Side-chain changes in an antibody Fv modeled against a Chlorobium ferredoxin

The starting design is an antibody Fv whose heavy (VH) and light (VL) variable domains both rest against a putative 4Fe-4S ferredoxin from Chlorobium. All structures and binding effects described here are computed, and none has been measured.

Target sequence: MSSATTNTSNSTNTPRKRKRLLAPREEIPWFPTLDLLVCNGCADCIVYCKPGVFELDEKKGVKRPKVKITNPFKCLVLCTRCVPICTSGAIKLPNPKDFEHFVEEYEE

Starting design: VH: QVQLQESGPGLVKPSETLSLTCTVSGGSIGDGLYLYTWIRQSPGKGLEWIGHIFPSGLTEYNPSLKSRLTISIDTSKTQFSLKLSSVTAADTAIYYCVRLRKPANPAIWGQGTMVTVSS VL: DIQMTQSPSSLSASVGDRVTITCQASQDIDKFLNWYQQKPGKAPKLLIYDSTNLKTGVPSRFSGSGSGTDFTFTISSLQPEDIATYFCQHDYTPLWAFGGGTKVEIK

Here is the predicted structure of the unmutated complex.
Amino acid sequence: MSSATTNTSNSTNTPRKRKRLLAPREEIPWFPTLDLLVCNGCADCIVYCKPGVFELDEKKGVKRPKVKITNPFKCLVLCTRCVPICTSGAIKLPNPKDFEHFVEEYEE
Amino acid sequence: QVQLQESGPGLVKPSETLSLTCTVSGGSIGDGLYLYTWIRQSPGKGLEWIGHIFPSGLTEYNPSLKSRLTISIDTSKTQFSLKLSSVTAADTAIYYCVRLRKPANPAIWGQGTMVTVSS
Amino acid sequence: DIQMTQSPSSLSASVGDRVTITCQASQDIDKFLNWYQQKPGKAPKLLIYDSTNLKTGVPSRFSGSGSGTDFTFTISSLQPEDIATYFCQHDYTPLWAFGGGTKVEIK
């Protein structure tokens, strides 16, 4: 039995940028906060956030549930992509400059 | 069970507007946490993402198409649509509509519809 | 925009061979890369999501690995029904991008 030939190029002279955390994720308090007075429950952030930070806050007797932050530590450090998605302005994130020291870019 | 079906003219003249509709059947559309998406594939080319529409009606468009593109949703008719203005031969492709839900990614694809841009 | 570079563009292999396809992202996309199979005249079919997760009903000979920028798709023992074009696709951001595809043929 033979393996198929893969057409892999060893591009050792073409560095690839990678990121790593300089502390355990759970020790880095980077995650959104949500102003429930402003949140209208449109759910765009739930659909948008690939890591799954947000969930619908379903409660008995509530016909128009709002959003809750169920998984704050699934938020990717320095990610702010949900802020412009939340057009009501209910989502806030910390200042990225205060957290840049937790992330190291390196070449591999 | 849920099915997606693209509909619209298969032939469009250059400089005109391509208009497609995706009908979602066999399930509810208006109360879901779903992302609705258009994707195309030209003959001999790979797949190209066109754009999304979110539950609120917010859209995200491929920057290369954004100036000519409108995606809209009508939850009461369980449909979403694509309009692409000022078409050229480069817009000839099979057009797919797609639905997916976060956090799971069991995307549901339509069958695809061929659109030819020709005089 | 994040670009996906997929290789090889085509390959030929015998039934029972191990097949490997790679995708490289122009920037870190975490684990958020999917693999699709497309047979002629059909819509693409999702096989693997989030780099490593087999979609329900997909045979176990298909697997994926990688994170960050480098991702690998493997068919452990190629079967005749696996003749298709395979695509990677990232969904790390809403601005999706697909790899150029890999046409797999039986030699």

Numbering runs sequentially along each chain, without an antibody numbering scheme, and residues not labeled VH or VL belong to the target. VH covers a short helix, with VH Leu33 on Ile46, VH Leu35 on Val47, and VH Phe54 across Asp44, Val47 and Tyr48. VH Ser56 hydrogen-bonds to Asp44. Nearby, VL Asp50 and VL Asp91 form salt bridges with Lys50, while VL Phe32 lies against Lys50 and Pro51. CDR-L3 reaches Tyr48, Leu76 and Arg81, and the VL framework meets Arg16 and Arg18. Each variant is built on and compared with the working design, the best so far.

The VL Asp50Tyr + VL Thr93Glu variant severely compromises predicted affinity. VL Tyr50 loses the salt bridge to Lys50 and finds no stable replacement, while VL Glu93 only grazes Arg81 despite their opposite charges. VH Lys102 also loses its hydrogen bonds to the target backbone. Removing an acid beside Lys50 is a plausible cost, although the changes are not separated.

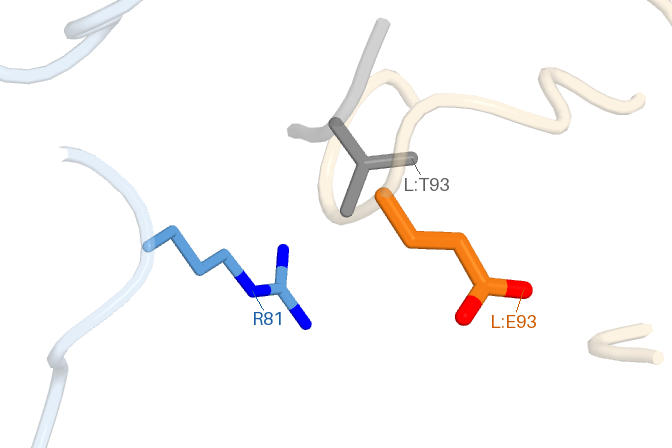
VL Thr93Glu beside Arg81, with the old side chain in gray, the new one in orange and target residues in blue. In every panel, a dashed line is a polar contact in that particular model; a bond that most other predictions lack is treated as absent in the text.

When VH Lys102Val + VH Asn105Glu is modeled, the complex is destabilized. VH Val102 still touches Val47 but gives up the lysine's packing on Lys50 and its hydrogen bonds to the Cys49 and Lys50 backbone. VH 105 makes no lasting contact in either form. Relieving the like-charge pairing with Lys50 apparently does not offset the costs.

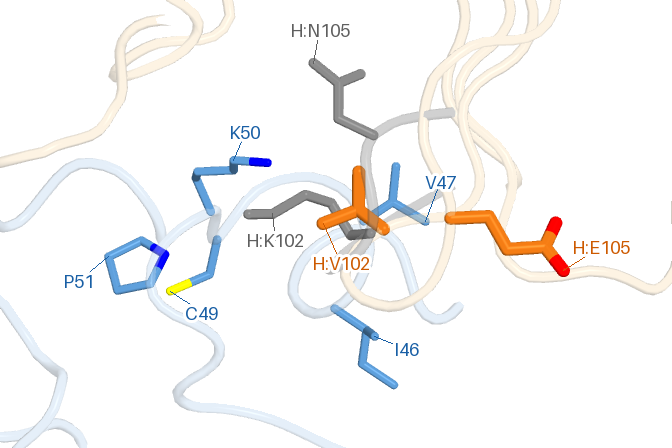
VH Lys102Val + VH Asn105Glu with Val47, Cys49, Lys50 and neighboring residues.

With VH Gly32Arg + VL Tyr92Phe, predicted binding is enhanced. Where glycine made no contact, VH Arg32 hydrogen-bonds to the backbone of Gly41 and Pro65 and lies against Cys42, Ala43 and Arg64, despite sharing the charge of the last. VL Phe92 keeps Leu76 but drops the tyrosine's contacts with Arg81, and VH Pro55 leaves the helix. The arginine, a long side chain able to donate hydrogen bonds to backbone carbonyls, is the likelier source of the gain. Both changes enter the working design.

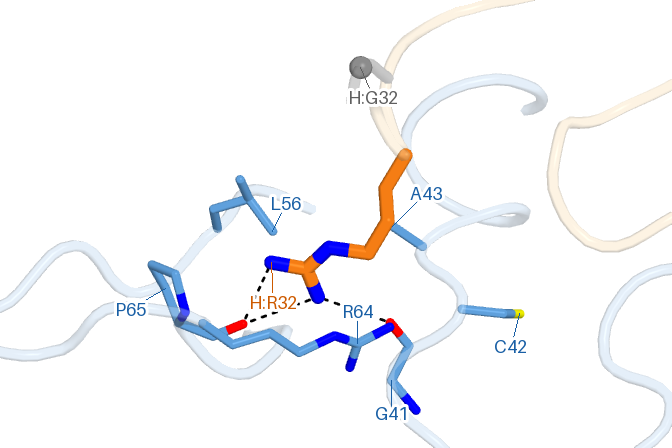
VH Gly32Arg with Gly41, Cys42, Ala43, Arg64 and Pro65, the old binder overlaid on the new pose.

For VH Arg32Gln + VH Phe54Tyr, the model expects binding to fall. VH Gln32 keeps the bond to Gly41 and touches Ala43 and Leu56, but no longer reaches Cys42, Arg64 or Pro65. VH Tyr54 covers the same residues as phenylalanine and gains no hydrogen bond. The contacts point to the shorter reach of glutamine, though a cost from the new hydroxyl cannot be excluded.

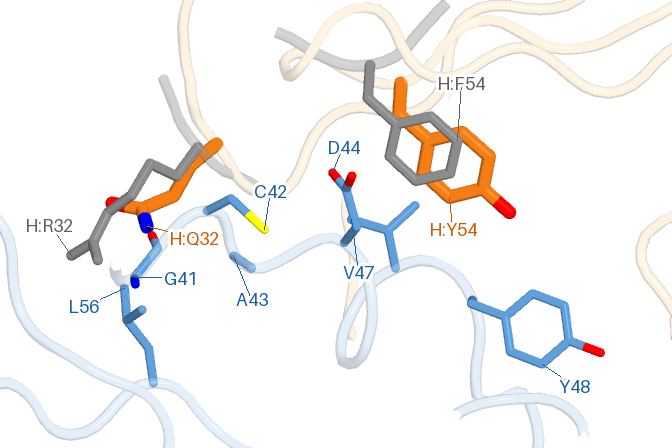
VH Arg32Gln + VH Phe54Tyr with Gly41, Ala43, Asp44, Val47 and Tyr48.

The VH Arg32Tyr + VH Lys102Phe + VL Asp91Gln + VL Pro94Ile variant greatly weakens predicted affinity. VH Tyr32 rests on Ala43 and Leu56 without the arginine's backbone bonds, and neutral VL Gln91 loses the salt bridge to Lys50. VH Phe102 and VL Ile94 merely retain the contacts with Val47 and Tyr48, respectively. The polar losses are therefore the likely cause.

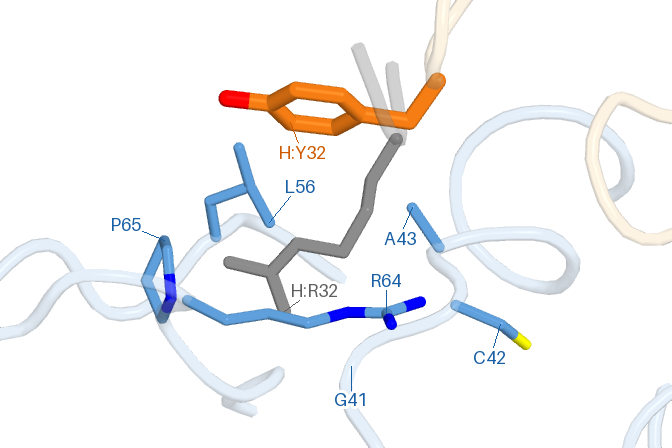
VH Arg32Tyr with Gly41, Ala43, Leu56, Pro65 and neighboring residues.

Modeling VH Tyr34Trp + VL Phe32Glu gives a less stable complex. VH 34 only brushes Val47 with either ring. VL Glu32 gains a salt bridge to Lys50 but loses Pro51. With acids already serving that lysine, another may be worth less than a ring covering both its aliphatic stem and the proline.

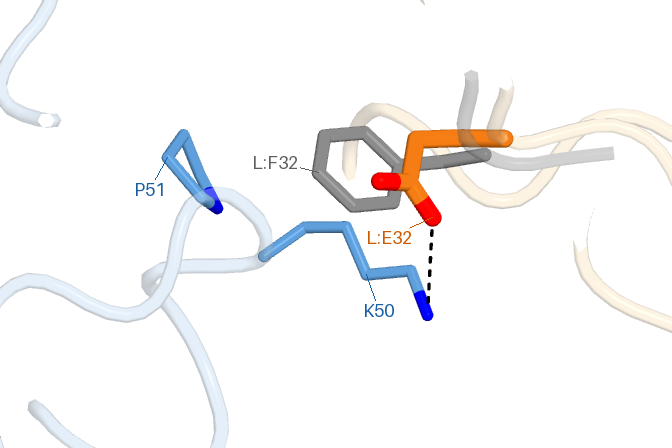
VL Phe32Glu with Lys50 and Pro51.

With VH Gly30Asp + VH Phe54Leu + VH Leu100Trp + VL Phe32Tyr, computed binding improves. VH Leu54 and VL Tyr32 keep their predecessors' partners, and VH 30 and VH 100 have no sustained target contact before or after. The difference appears around Tyr48, which now meets VH Leu35, VH His52 and VH Leu58, the last having left Ile85. The smaller residue at VH 54 may let these neighbors close in, but no single change can be credited. All four are carried into the working design.

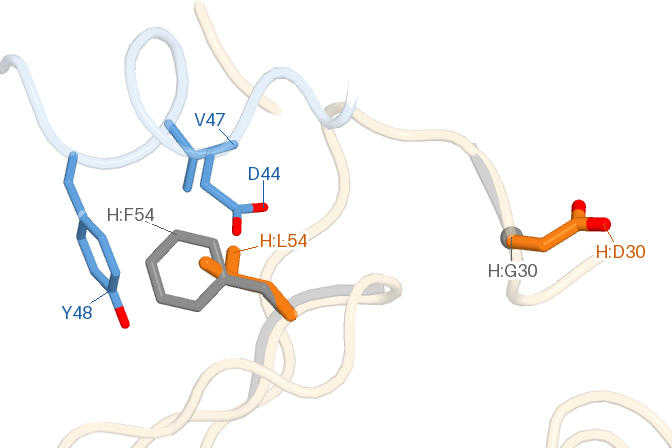
VH Phe54Leu + VH Gly30Asp with Asp44, Val47 and Tyr48.

For VH Tyr34Ala + VH Leu54Phe + VH Leu58Phe + VL Pro94Asp, binding is expected to drop. VH Phe54 keeps the leucine's partners, but VH Phe58 moves from Asp44 and Tyr48 to Ile85 and Thr87. Tyr48 also loses VH Leu35, VH His52 and VH Glu60. VH Ala34 still skims Val47, and VL Asp94 still touches Tyr48. Bulkier rings seem to loosen the enclosure of Tyr48, and new backbone hydrogen bonds elsewhere do not compensate.

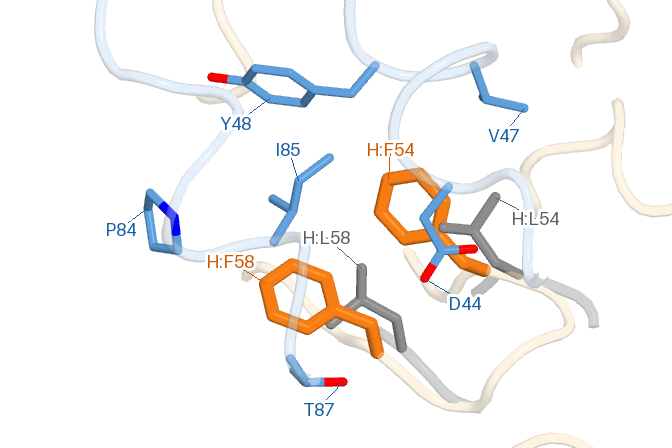
VH Leu54Phe + VH Leu58Phe with Asp44, Val47, Tyr48, Ile85 and Thr87.

The VH Glu60Asp + VL Asp30Tyr variant leaves predicted affinity about the same. VH Asp60 adds a hydrogen bond to Tyr48, VL Tyr30 newly reaches Leu76, and VH Leu58 regains Ile85. However, VH Leu35 and VH His52 withdraw from Tyr48, so gains and losses may cancel. The working design is kept.

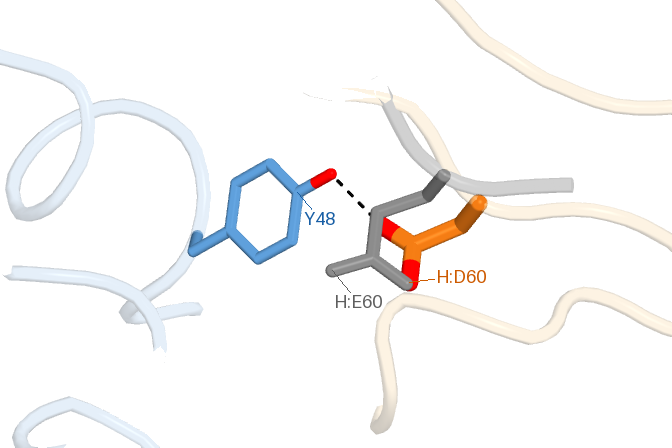
VH Glu60Asp beside Tyr48.

When VH Tyr36Trp + VH Leu58Arg + VH Glu60Asp + VL Tyr32Phe is modeled, the complex is essentially unaffected. VH Arg58 keeps Asp44 and Tyr48 and adds Ile85, and VH Asp60 again bonds to Tyr48, while VL Thr69 loses its packing on Arg16 and Arg18. VH 36 remains out of contact. VL Phe32 covers Lys50 and Pro51 as tyrosine does, suggesting that the hydroxyl is dispensable. None of these changes is adopted.

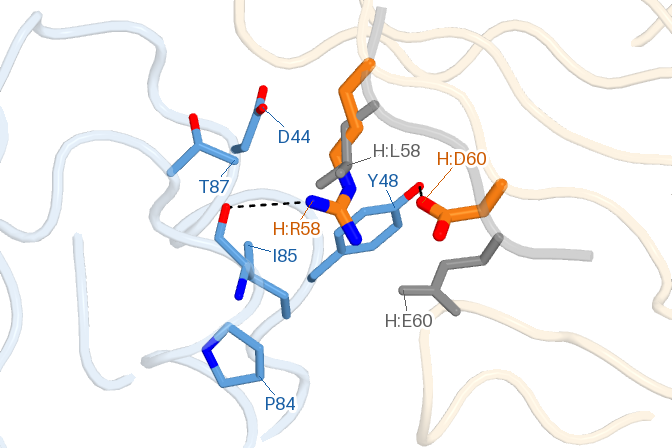
VH Leu58Arg + VH Glu60Asp with Asp44, Tyr48 and Ile85.

With VL Tyr32Leu + VL Phe92Pro, predicted binding is diminished. VL Leu32 holds Lys50 but not Pro51. In the working design VL Phe92 lies against Leu76 and Arg81 and makes a backbone hydrogen bond to the latter; proline, which lacks both the aromatic ring and a backbone NH, keeps none of this. The pose shifts and VH Leu35 leaves the helix, so the VL rings may help position the whole Fv.

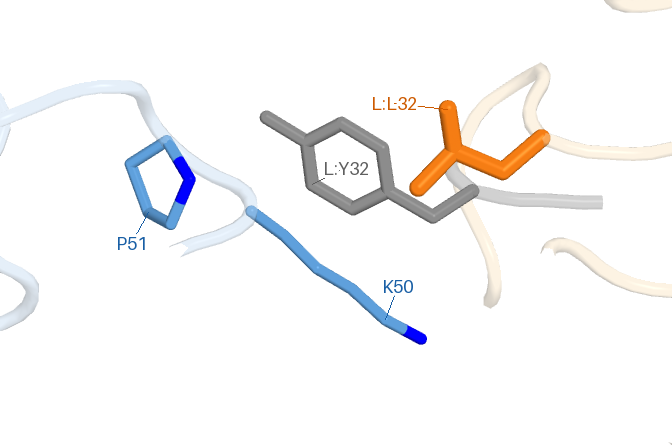
VL Tyr32Leu with Lys50 and Pro51.

For VH Arg32Gln + VH Ser56Gly + VL Tyr32Phe + VL Asp50Glu, the model expects binding to fall steeply. VH Gln32 here keeps the backbone bonds to Gly41 and Pro65, losing only Cys42, and VL Phe32 keeps its packing. The clearer losses are the hydrogen bond from VH 56 to Asp44 and the salt bridge from VL 50 to Lys50. Glutamate does not reproduce that bridge, suggesting that length matters as well as charge.

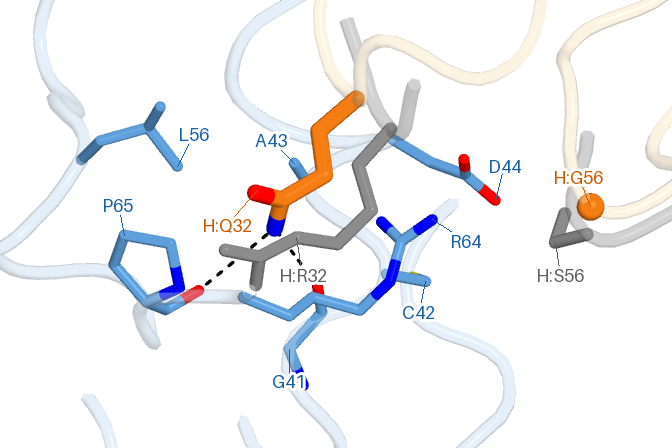
VH Arg32Gln + VH Ser56Gly with Gly41, Cys42, Asp44, Arg64 and Pro65.

The VH His52Ile + VH Leu54Asn + VH Ser56Arg + VL Tyr32Val variant sharply lowers predicted affinity. VH Ile52 stays on Tyr48. VH Asn54 hydrogen-bonds to Asp44 and VH Arg56 forms a salt bridge with it, but the leucine's cover of Val47 and Tyr48 is gone. VL Val32 scarcely reaches Lys50, the pose shifts, and the VL Asp50 bridge breaks. Polar pairing with Asp44 appears a poor exchange for the lost packing.

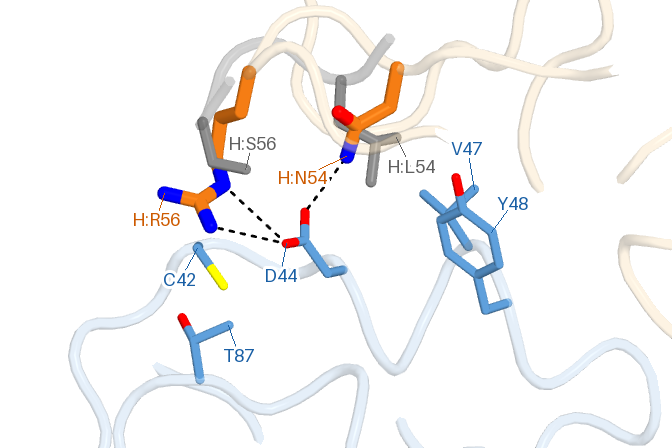
VH Leu54Asn + VH Ser56Arg with Cys42, Asp44, Val47 and Tyr48.

When VH Arg32Met + VH Leu33Ser + VL Tyr32Asp + VL Phe92Gln is modeled, the complex is severely destabilized. No reliable pose emerges, so new contacts cannot be described. The changes remove the arginine's hydrogen-bonding group, the leucine on Ile46 and Leu56, and the rings on Pro51 and Leu76. Weakening both domains' hold at once probably accounts for the result.

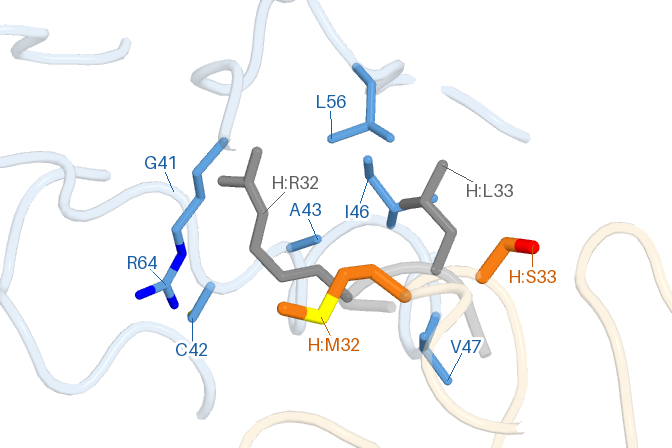
VH Arg32Met + VH Leu33Ser with Gly41, Ala43, Ile46 and Leu56.

With VH Leu35Ile + VH Ser56Val + VL Tyr32Phe + VL Asp91Ser, predicted binding is greatly diminished. The placement of the Fv is again too uncertain to interpret. Valine cannot supply the serine hydroxyl that bonded to Asp44, serine cannot form a salt bridge with Lys50, and isoleucine may fit Val47 and Tyr48 differently. VL Phe32, tolerated earlier, is the least likely cause.

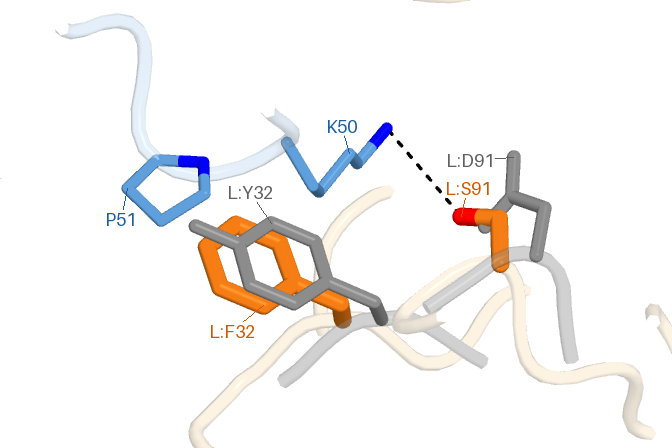
VL Tyr32Phe + VL Asp91Ser with Lys50 and Pro51.

For VH Leu35Val + VL Asp28Asn + VL Tyr32His + VL Asp91Glu, a large fall in binding is expected. The shorter VH Val35 loses Tyr48, VL Asn28 loses a salt bridge to Arg18, and VL His32 loses Pro51. VL Glu91 hardly meets Lys50, and the VL Asp50 bridge disappears too. These chemically conservative changes together leave Lys50 without its acidic partners, again suggesting a need for precise geometry.

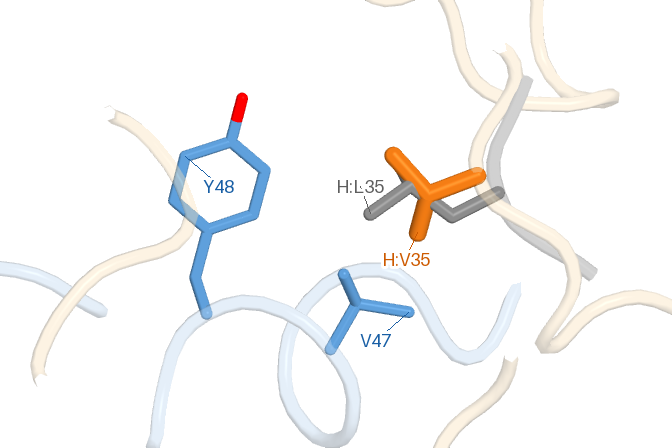
VH Leu35Val with Val47 and Tyr48.

The VH Leu58Arg + VL Ile29Val variant roughly preserves predicted affinity. VH Arg58 retains Asp44 and Tyr48 and adds packing and a hydrogen bond to the backbone of Ile85, while VL 29 stays out of contact. The extra contacts bring no clear benefit, and the working design stands.

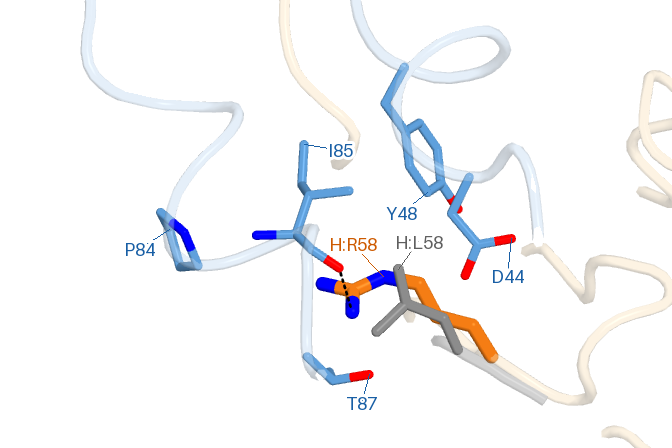
VH Leu58Arg with Asp44, Tyr48 and Ile85.

Modeling VH Arg32Gly + VH Leu54Phe + VH Trp100Asp + VH Lys102Gly gives a far less stable complex. VH Gly32 forfeits all the arginine's contacts. VH Phe54 adds Ile85, but VH Leu35 and VH His52 again leave Tyr48. VH Gly102 trades packing on Val47 for a backbone bond to Lys50, and VH Asp100, like the tryptophan, makes no contact. The losses at VH 32 and around Tyr48 are the likeliest explanation.

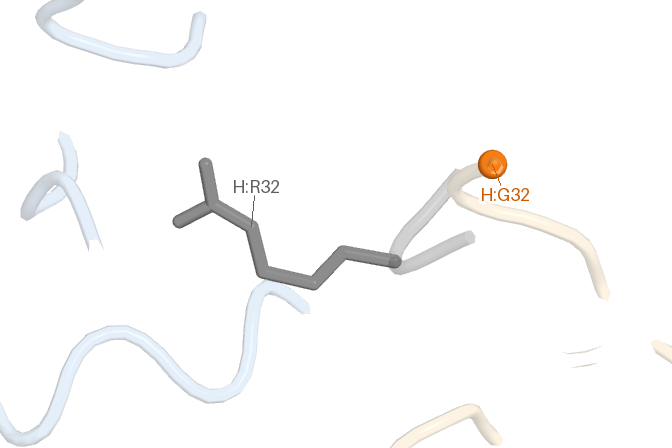
VH Arg32Gly, with the old binder overlaid on the new pose.

The best design overall carries VH Gly30Asp + VH Gly32Arg + VH Phe54Leu + VH Leu100Trp + VL Phe32Tyr + VL Tyr92Phe. It is predicted to bind better than the starting design, and its interface is modeled with confidence.

Final design: VH: QVQLQESGPGLVKPSETLSLTCTVSGGSIDDRLYLYTWIRQSPGKGLEWIGHILPSGLTEYNPSLKSRLTISIDTSKTQFSLKLSSVTAADTAIYYCVRWRKPANPAIWGQGTMVTVSS VL: DIQMTQSPSSLSASVGDRVTITCQASQDIDKYLNWYQQKPGKAPKLLIYDSTNLKTGVPSRFSGSGSGTDFTFTISSLQPEDIATYFCQHDFTPLWAFGGGTKVEIK

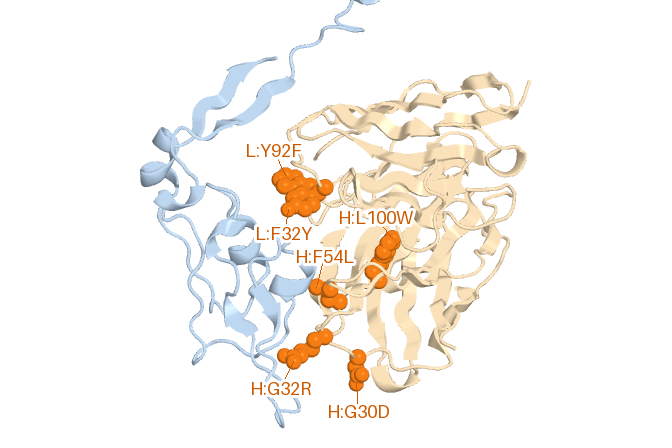
The whole final complex, with the target in pale blue, the binder in pale orange and side chains that differ from the start as orange spheres.

Although every variant combines changes, the predictions consistently favor a few features. Around the Asp44 to Tyr48 helix they favor leucines at VH 33, 35 and 54, a serine at VH 56 to bond with Asp44, and an arginine at VH 32 reaching the Gly41 and Pro65 backbone. Lys50 is best served by aspartates at VL 50 and VL 91, with tyrosine or phenylalanine at VL 32 also covering Pro51. An aromatic ring at VL 92 suits Leu76 and Arg81, and lysine remains preferred at VH 102. VH 58 accepts leucine or arginine, and VH 60 either acid. The predictions disfavor lengthening or neutralizing the aspartates at Lys50, crowding the leucines around Tyr48 with larger rings, and giving up hydrophobic packing for an extra salt bridge.